The target is a type II toxin-antitoxin system MqsR family toxin from Shewanella.

Target sequence: MVTSKRKPTYNLTSIQKALKTVKTLKMTFSARRDATDLGFDDQDVISAIQSIQAKDFYKTMPSIDPSYPYQDVYKFMYKELYIYIKFQDINGSFVVSFKEV

Starting binder sequence: EPSVDIEALLEKMGAEEGKNVVIGPDDHEFLEDIKRADSEEEIIKVLSKYFGISTEKMKKLIEKVSKRNGISPSEFFELLKELAKKKLQ

Backbone model:
Amino acid sequence: MVTSKRKPTYNLTSIQKALKTVKTLKMTFSARRDATDLGFDDQDVISAIQSIQAKDFYKTMPSIDPSYPYQDVYKFMYKELYIYIKFQDINGSFVVSFKEV
Amino acid sequence: EPSVDIEALLEKMGAEEGKNVVIGPDDHEFLEDIKRADSEEEIIKVLSKYFGISTEKMKKLIEKVSKRNGISPSEFFELLKELAKKKLQ
């Protein structure tokens, strides 16, 4: 209904609990490419996710394709890189979109 | 069962390499790159880039999973291009 929200759709602690290991980390194809370009392996991505604080929340947004759920966006510094990350729950699994800047 | 779900196959290929990937809302460029590729070699390069593995490993992975699913590598590439066209519509 609302196109953009000031509150997260998903609980950050729940995201962080779900994404503690490489086995549970799901990334889009573009996120995988962007992480690889930065030299990040899956553990690096997980460590970045675990470092997120509630104050790093940027916005919630709908997907352009309405078949995808709402996306929570976080922006934060990690090891001198400014990370823009999105989380969405697809069929009970959190899917990660990831890029620098 | 005669049909191959190429999207599920891509996810299984990622899982075999220890990399869980799914098609998401930010993947329009990936799908466009697949659609525009004009050779099997170019498709392998696109997949190698997005999976983050070498073209040699990607080629071997495609051959292995195609054989396992009773299709040729050419059929794999045709199915992949069909998926990209469908997702971009």
């Amino acid at each position: 209904m609302v196109t953009s929200k000031r509150k997260p759709t998903y609980n950050l602690t729940s995201i962080q609990k779900a994404l503690k290991t490489v086995k549970t980390l799901k990334m889009t194809f573009s996120a995988r490419r962007d992480a690889t370009d930065l030299g990040f392996d899956d553990q690096d991505v997980i460590s970045a996710i675990q470092s997120i604080q509630a104050k790093d929340f940027y916005k919630t947004m709908p997907s352009i394709d309405p078949s995808y759920p709402y996306q929570d966006v976080y922006k934060f510094m990690y090891k001198e890189l400014y990370i823009y990350i999105k989380f969405q729950d697809i069929n009970g699994s959190f899917v990660v979109s990831f890029k620098e800047v | 069962e005669p049909s191959v779900d190429i999207e599920a196959l891509l996810e299984k290929m990622g899982a075999e390499e220890g990399k869980n990937v799914v098609i998401g809302p930010d993947d329009h460029e990936f799908l466009e790159d697949i659609k525009r590729a004009d050779s099997e070699e170019e498709i392998i390069k696109v997949l190698s880039k997005y999976f983050g593995i070498s073209t040699e490993k990607m080629k071997k992975l495609i051959e292995k999973v195609s054989k396992r699913n009773g299709i040729s590598p050419s059929e794999f590439f045709e199915l992949l291009k069909e998926l990209a066209k469908k997702k971009l519509q």

All structures and effects on binding here are computed rather than measured, and each outcome reflects how a prediction rates the interface.

## Trial 1: positions 23, 25 and 30

With I23M, P25H and F30H, the modelled interaction gets much weaker. Binder M23 still rests against target F29, and H25 hydrogen-bonds to target Q88. However, H30 leaves target F29 for S30, and binder D26 loses its bonds to target T28 and S30. Poorer nonpolar cover for F29 may contribute. The starting design remains the baseline.

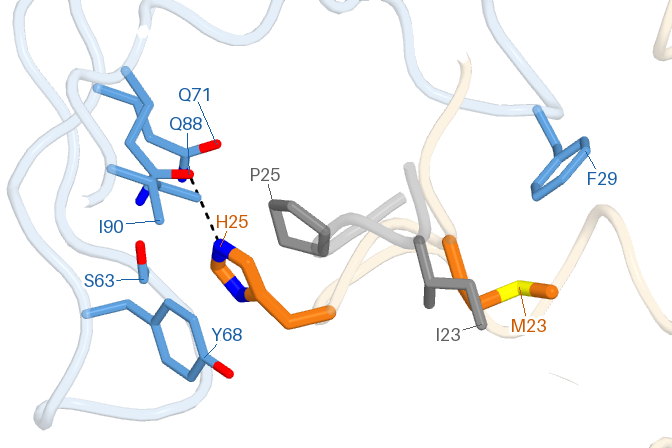
P25H and I23M near target F29, Y68 and Q88, with old side chains gray, new ones orange and target residues blue. In every panel, a dashed line is a polar contact in that particular model; only those that persist from model to model count as bonds in the text.

## Trial 2: positions 22, 24 and 27

V22L, G24V and D27T are far inferior by the score and are dropped. In the baseline, binder V22 pairs with the backbone of target M27 and F29, while D27 hydrogen-bonds to target F29 and S30. The variant cannot be placed reliably, so disruption of these bonds is only an inference.

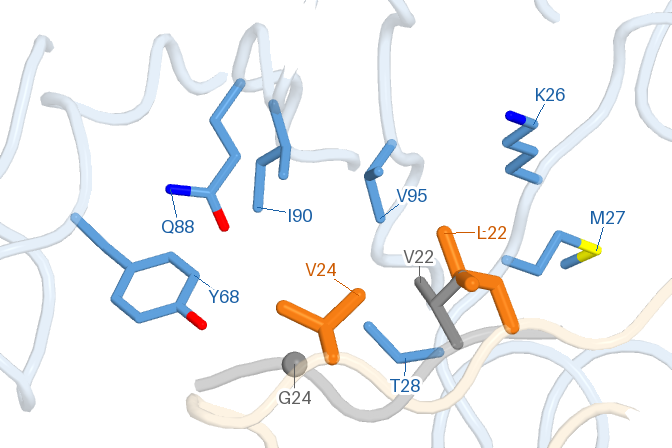
V22L and G24V with target M27, T28, Y68 and V95.

## Trial 3: positions 21, 22 and 49

Combining V21G, V22A and K49R greatly weakens the modelled interaction, so the baseline stands. Glycine removes the side chain lying against target F29 and R32, and A22 lacks the backbone bond to target M27. These losses plausibly outweigh a new salt bridge from R49 to target D37.

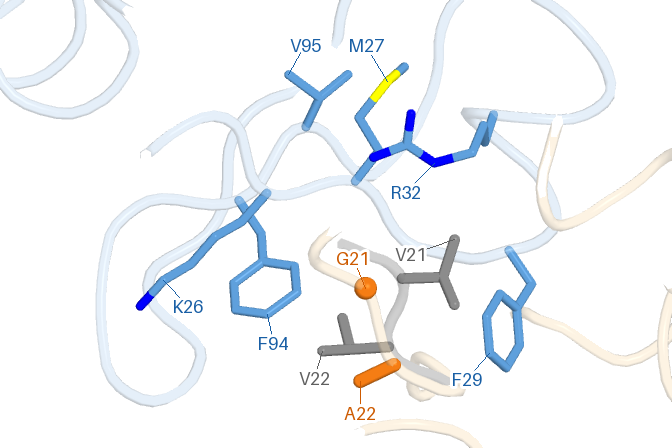
V22A and V21G with target M27, F29, R32 and F94.

## Trial 4: positions 20, 25 and 26

The design carrying N20W, P25F and D26N is far inferior by the score and is set aside. Bulky rings replace an asparagine bonded to the backbone of target K23 and a proline fitted against target Y68 and Q88. Crowding is possible, but no dependable complex emerges to show it.

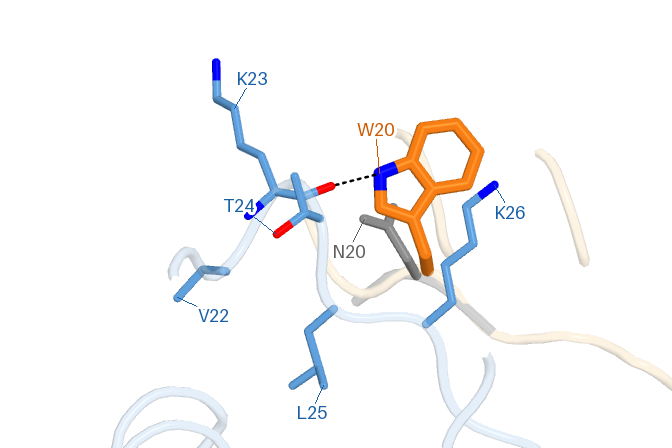
N20W beside target residues V22 through K26.

## Trial 5: positions 10, 23 and 26

L10M, I23N and D26L make the modelled interaction much weaker and are not kept. The binder's placement becomes uncertain, though the old contacts suggest a mismatch. I23N puts a polar amide where a hydrocarbon meets target F29, and D26L removes a carboxylate at a position that hydrogen-bonds to target T28.

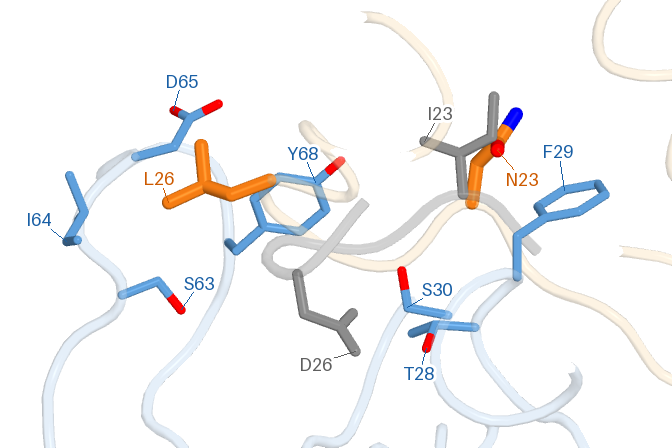
D26L and I23N, overlaid on the baseline's pose, with target T28, F29 and S30.

## Trial 6: positions 13, 21 and 49

M13L, V21I and K49R are superior by the score and enter the baseline. I21 keeps the contacts with target F29 and R32 while offering a larger nonpolar side chain. R49 remains near the like-charged target R33 but reaches D37 for a salt bridge, and binder K19 gains one with target D42. L13 makes no lasting target contact. Fuller packing and charge pairing may both help, but neither is isolated.

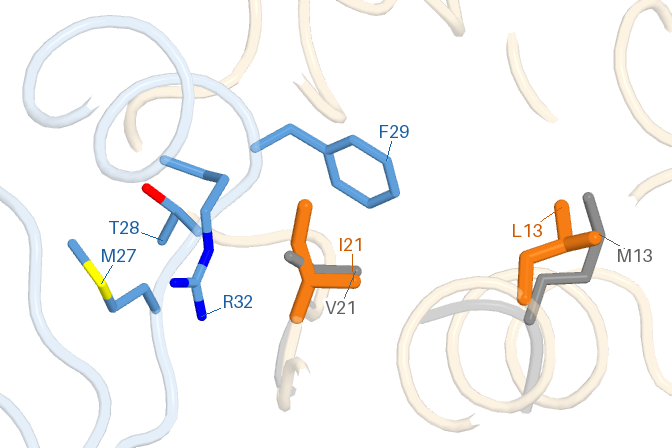
V21I and M13L with target M27, F29 and R32.

## Trial 7: positions 27, 49 and 50

After D27V, R49E and Y50E, the modelled interaction is far weaker, and the baseline holds. Acids might seem suited to target R33, but these replacements remove the arginine paired with target D37 and the ring lying across target F29, S30 and R33. Valine also cannot reproduce D27's side-chain hydrogen bonds. The variant's own contacts are unresolved.

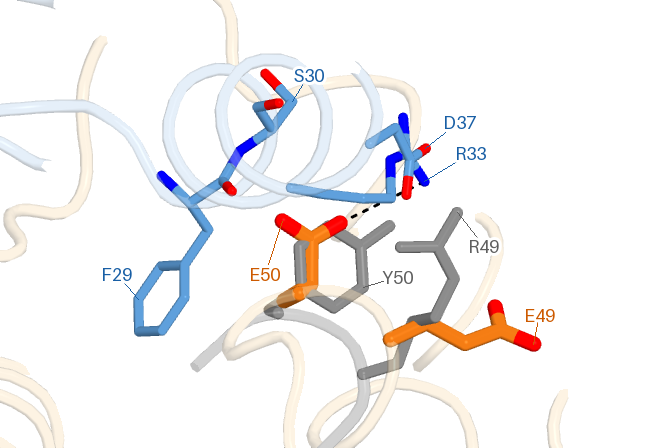
Y50E and R49E with target F29, S30, R33 and D37.

## Trial 8: positions 19, 23 and 48

K19F, I23V and S48A strengthen the modelled interaction and are carried forward. F19 gives up the salt bridge to target D42 but lies against target R32 without lysine's positive charge, which may relieve repulsion. V23 still touches target F29, and A48 has no regular partner on the target. Binder N20 also gains hydrogen bonds to the backbone of target V22 and L25, another possible source of the improvement.

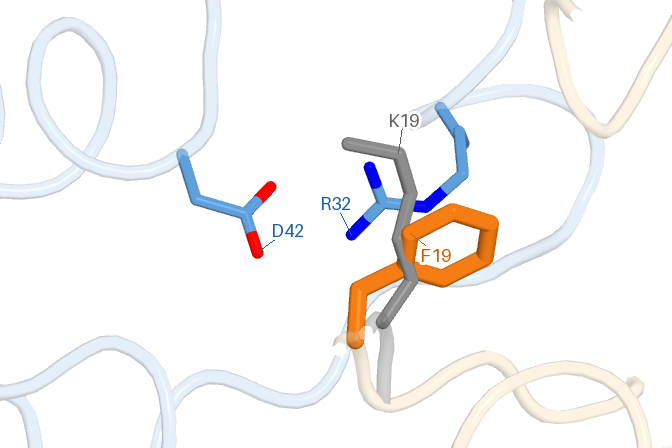
K19F with target R32 and D42.

## Trial 9: positions 15 and 20

A15E with N20Q is about level by the score, leaving the baseline unchanged. Q20 loses the bonds to the backbone of target V22, K23 and L25 but stays paired with target M27. Packing against target L25 and a backbone bond to target R32 may compensate. E15 stays out of the interface.

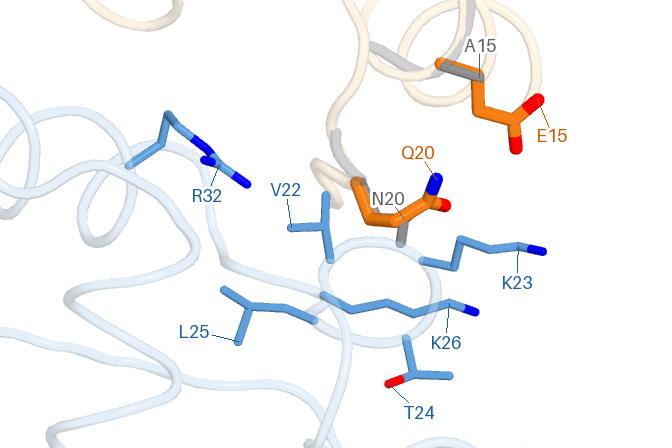
N20Q and A15E with target K23, L25, K26 and R32.

## Trial 10: positions 20, 22 and 52

N20Q, V22T and G52P together are inferior by the score and are discarded. T22 retains valine's contacts and P52 meets target T36, while binder F51 loses touch with target F29. Since N20Q is tolerated in trial 9, threonine's polarity or proline's rigid backbone is the likelier cost.

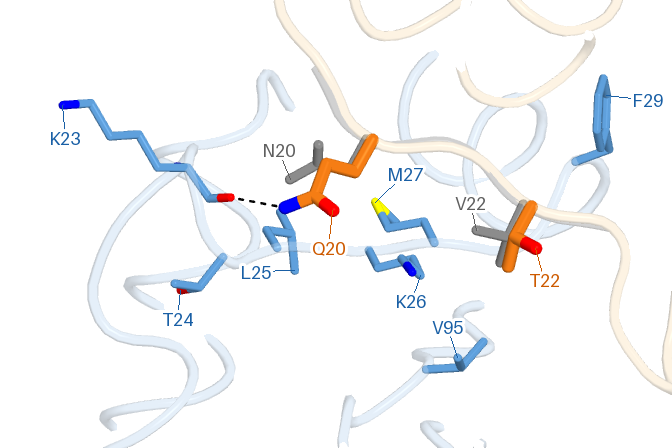
N20Q and V22T with target K26, M27, F29 and V95.

## Trial 11: positions 20, 22 and 50

With N20S, V22A and Y50R, the modelled interaction gets weaker, so none is kept. Backbone pairing survives, but S20 loses the bonds to target V22, K23 and L25, and A22 trades target K26 and V95 for F94. R50 replaces a hydrogen bond to target R33 with a nearby like charge, probably an unfavorable exchange.

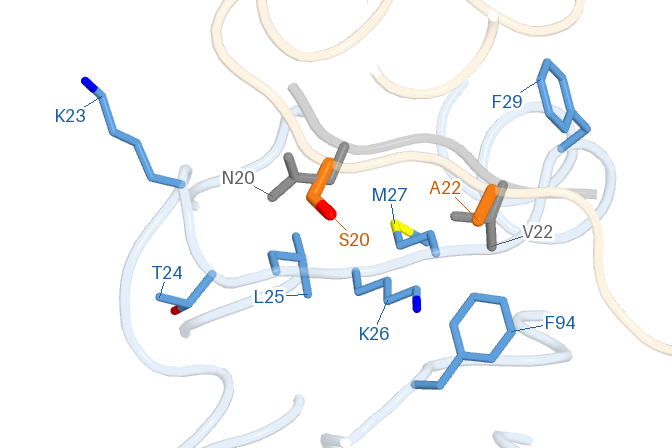
N20S and V22A with target K23, K26, M27 and F94.

## Trial 12: positions 20 and 51

Pairing N20Q with F51M leaves the modelled interaction about the same, and the baseline stays. M51 sits against target F29 as phenylalanine does. Q20 gives up bonds to target V22 and L25, keeps those to K23 and M27, and adds one to R32, perhaps a roughly even trade.

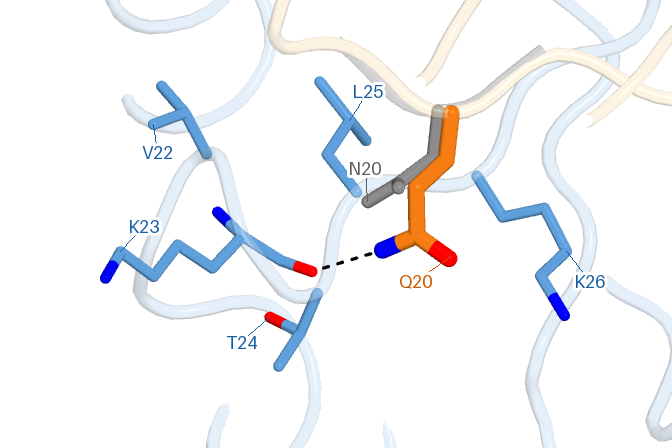
N20Q beside target residues V22 through K26.

## Trial 13: positions 21, 27 and 87

I21A, D27H and K87R prove far inferior by the score and are dropped. No reliable arrangement is predicted. Binder K87 only grazes target Y68, so suspicion falls on shrinking I21, which covers target F29 and R32, and on losing the D27 carboxylate.

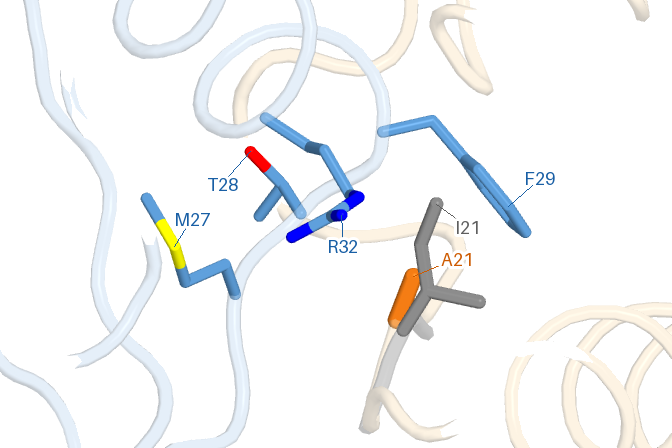
I21A with target M27, T28, F29 and R32.

## Trial 14: positions 27, 49 and 87

D27A, R49K and K87R sharply weaken the modelled interaction and are not adopted. A27 loses the hold on target F29 and S30, K49 lacks the salt bridge to target D37, and R87 finds no stable target contact. Target F29 and S30 begin a helix, where exposed backbone NH groups suit a carboxylate, so removing this cap is probably costly.

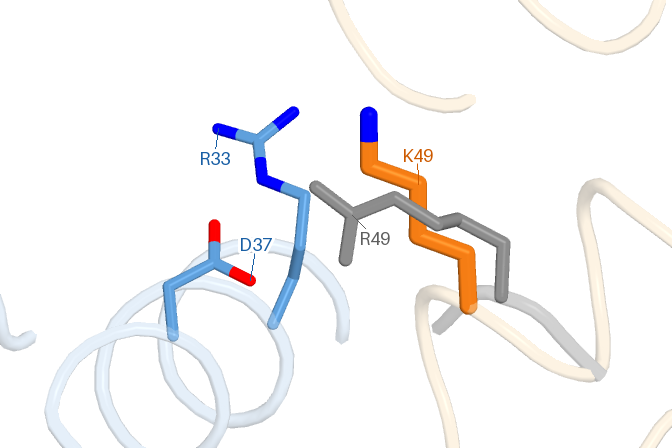
R49K with target R33 and D37.

## Trial 15: positions 22, 27 and 29

V22M, D27E and E29D roughly tie with the baseline by the score and do not displace it. E27 preserves the hydrogen bonds to target F29 and S30, supporting the idea that the carboxylate matters more than its exact reach. D29 keeps the salt bridge to target R33. M22 maintains the backbone pairing while exchanging target V95 for T28 and F94.

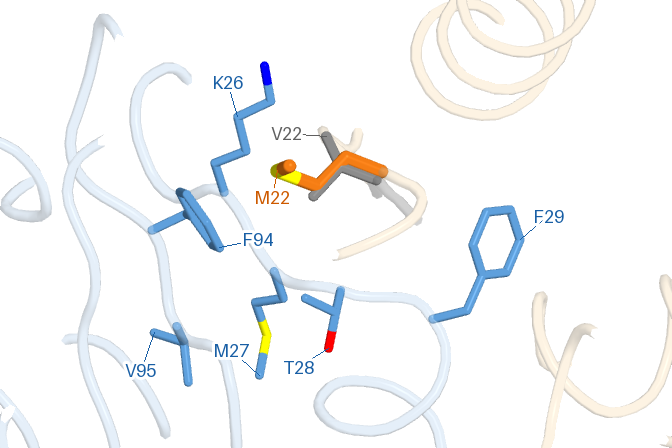
V22M with target K26, T28, F94 and V95.

## Trial 16: positions 1 and 51

E1S with F51M is superior by the score and becomes the baseline. The contacts do not explain why: position 1 has no consistent target partner, and M51 simply keeps the contact with target F29. F51M also appears in the level result of trial 12, so it cannot be credited alone.

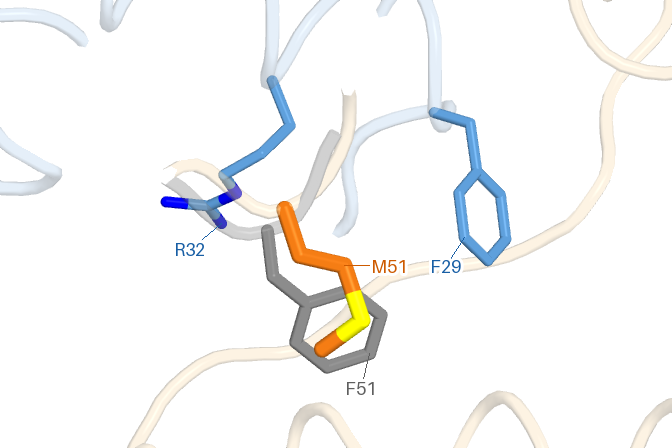
F51M with target F29 and R32.

## The resulting design

The best design comes from trial 16 and is far superior to the start by the score, with a confidently predicted interface. It carries E1S, M13L, K19F, V21I, I23V, S48A, K49R and F51M.

Final binder sequence: SPSVDIEALLEKLGAEEGFNIVVGPDDHEFLEDIKRADSEEEIIKVLARYMGISTEKMKKLIEKVSKRNGISPSEFFELLKELAKKKLQ

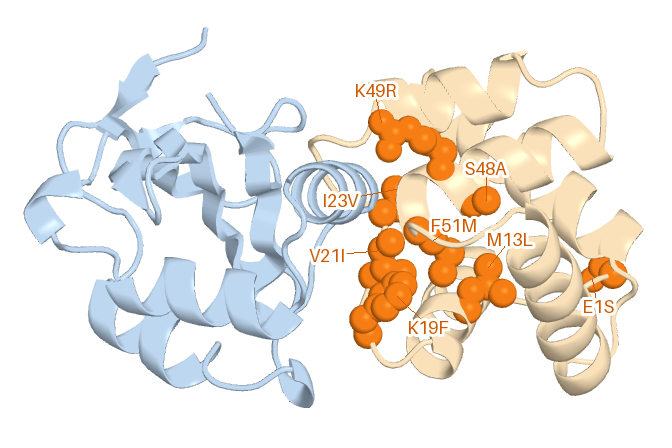
The final complex, with the target pale blue, the binder pale orange and side chains that differ from the start as orange spheres.

## What the target wants

Every trial combines replacements, so preferences at single positions are inferences. The predictions favor a nonpolar enclosure for target F29, supplied by binder L10, I21, V23, F30, Y50 and M51. They also favor an acid at binder position 27 to cap the target helix at F29 and S30. Aspartate and glutamate both serve, whereas every variant with threonine, valine, histidine or alanine there is far inferior by the score.

Binder positions 20 and 22 pair with the backbone of target M27 and F29. The predictions accept asparagine or glutamine at 20 and valine or methionine at 22, though the set containing V22L fares badly. Around target R32 and R33, they favor an uncharged ring at binder position 19, a branched hydrophobic residue at 21, an acid at 29 and tyrosine at 50, with arginine at 49 reaching target D37.

The changes to avoid, judging by the weaker modelled interactions, are removing the acid at binder position 27, shrinking 21 or 22, placing polar residues at 23 or 30, and exchanging Y50 for either charge.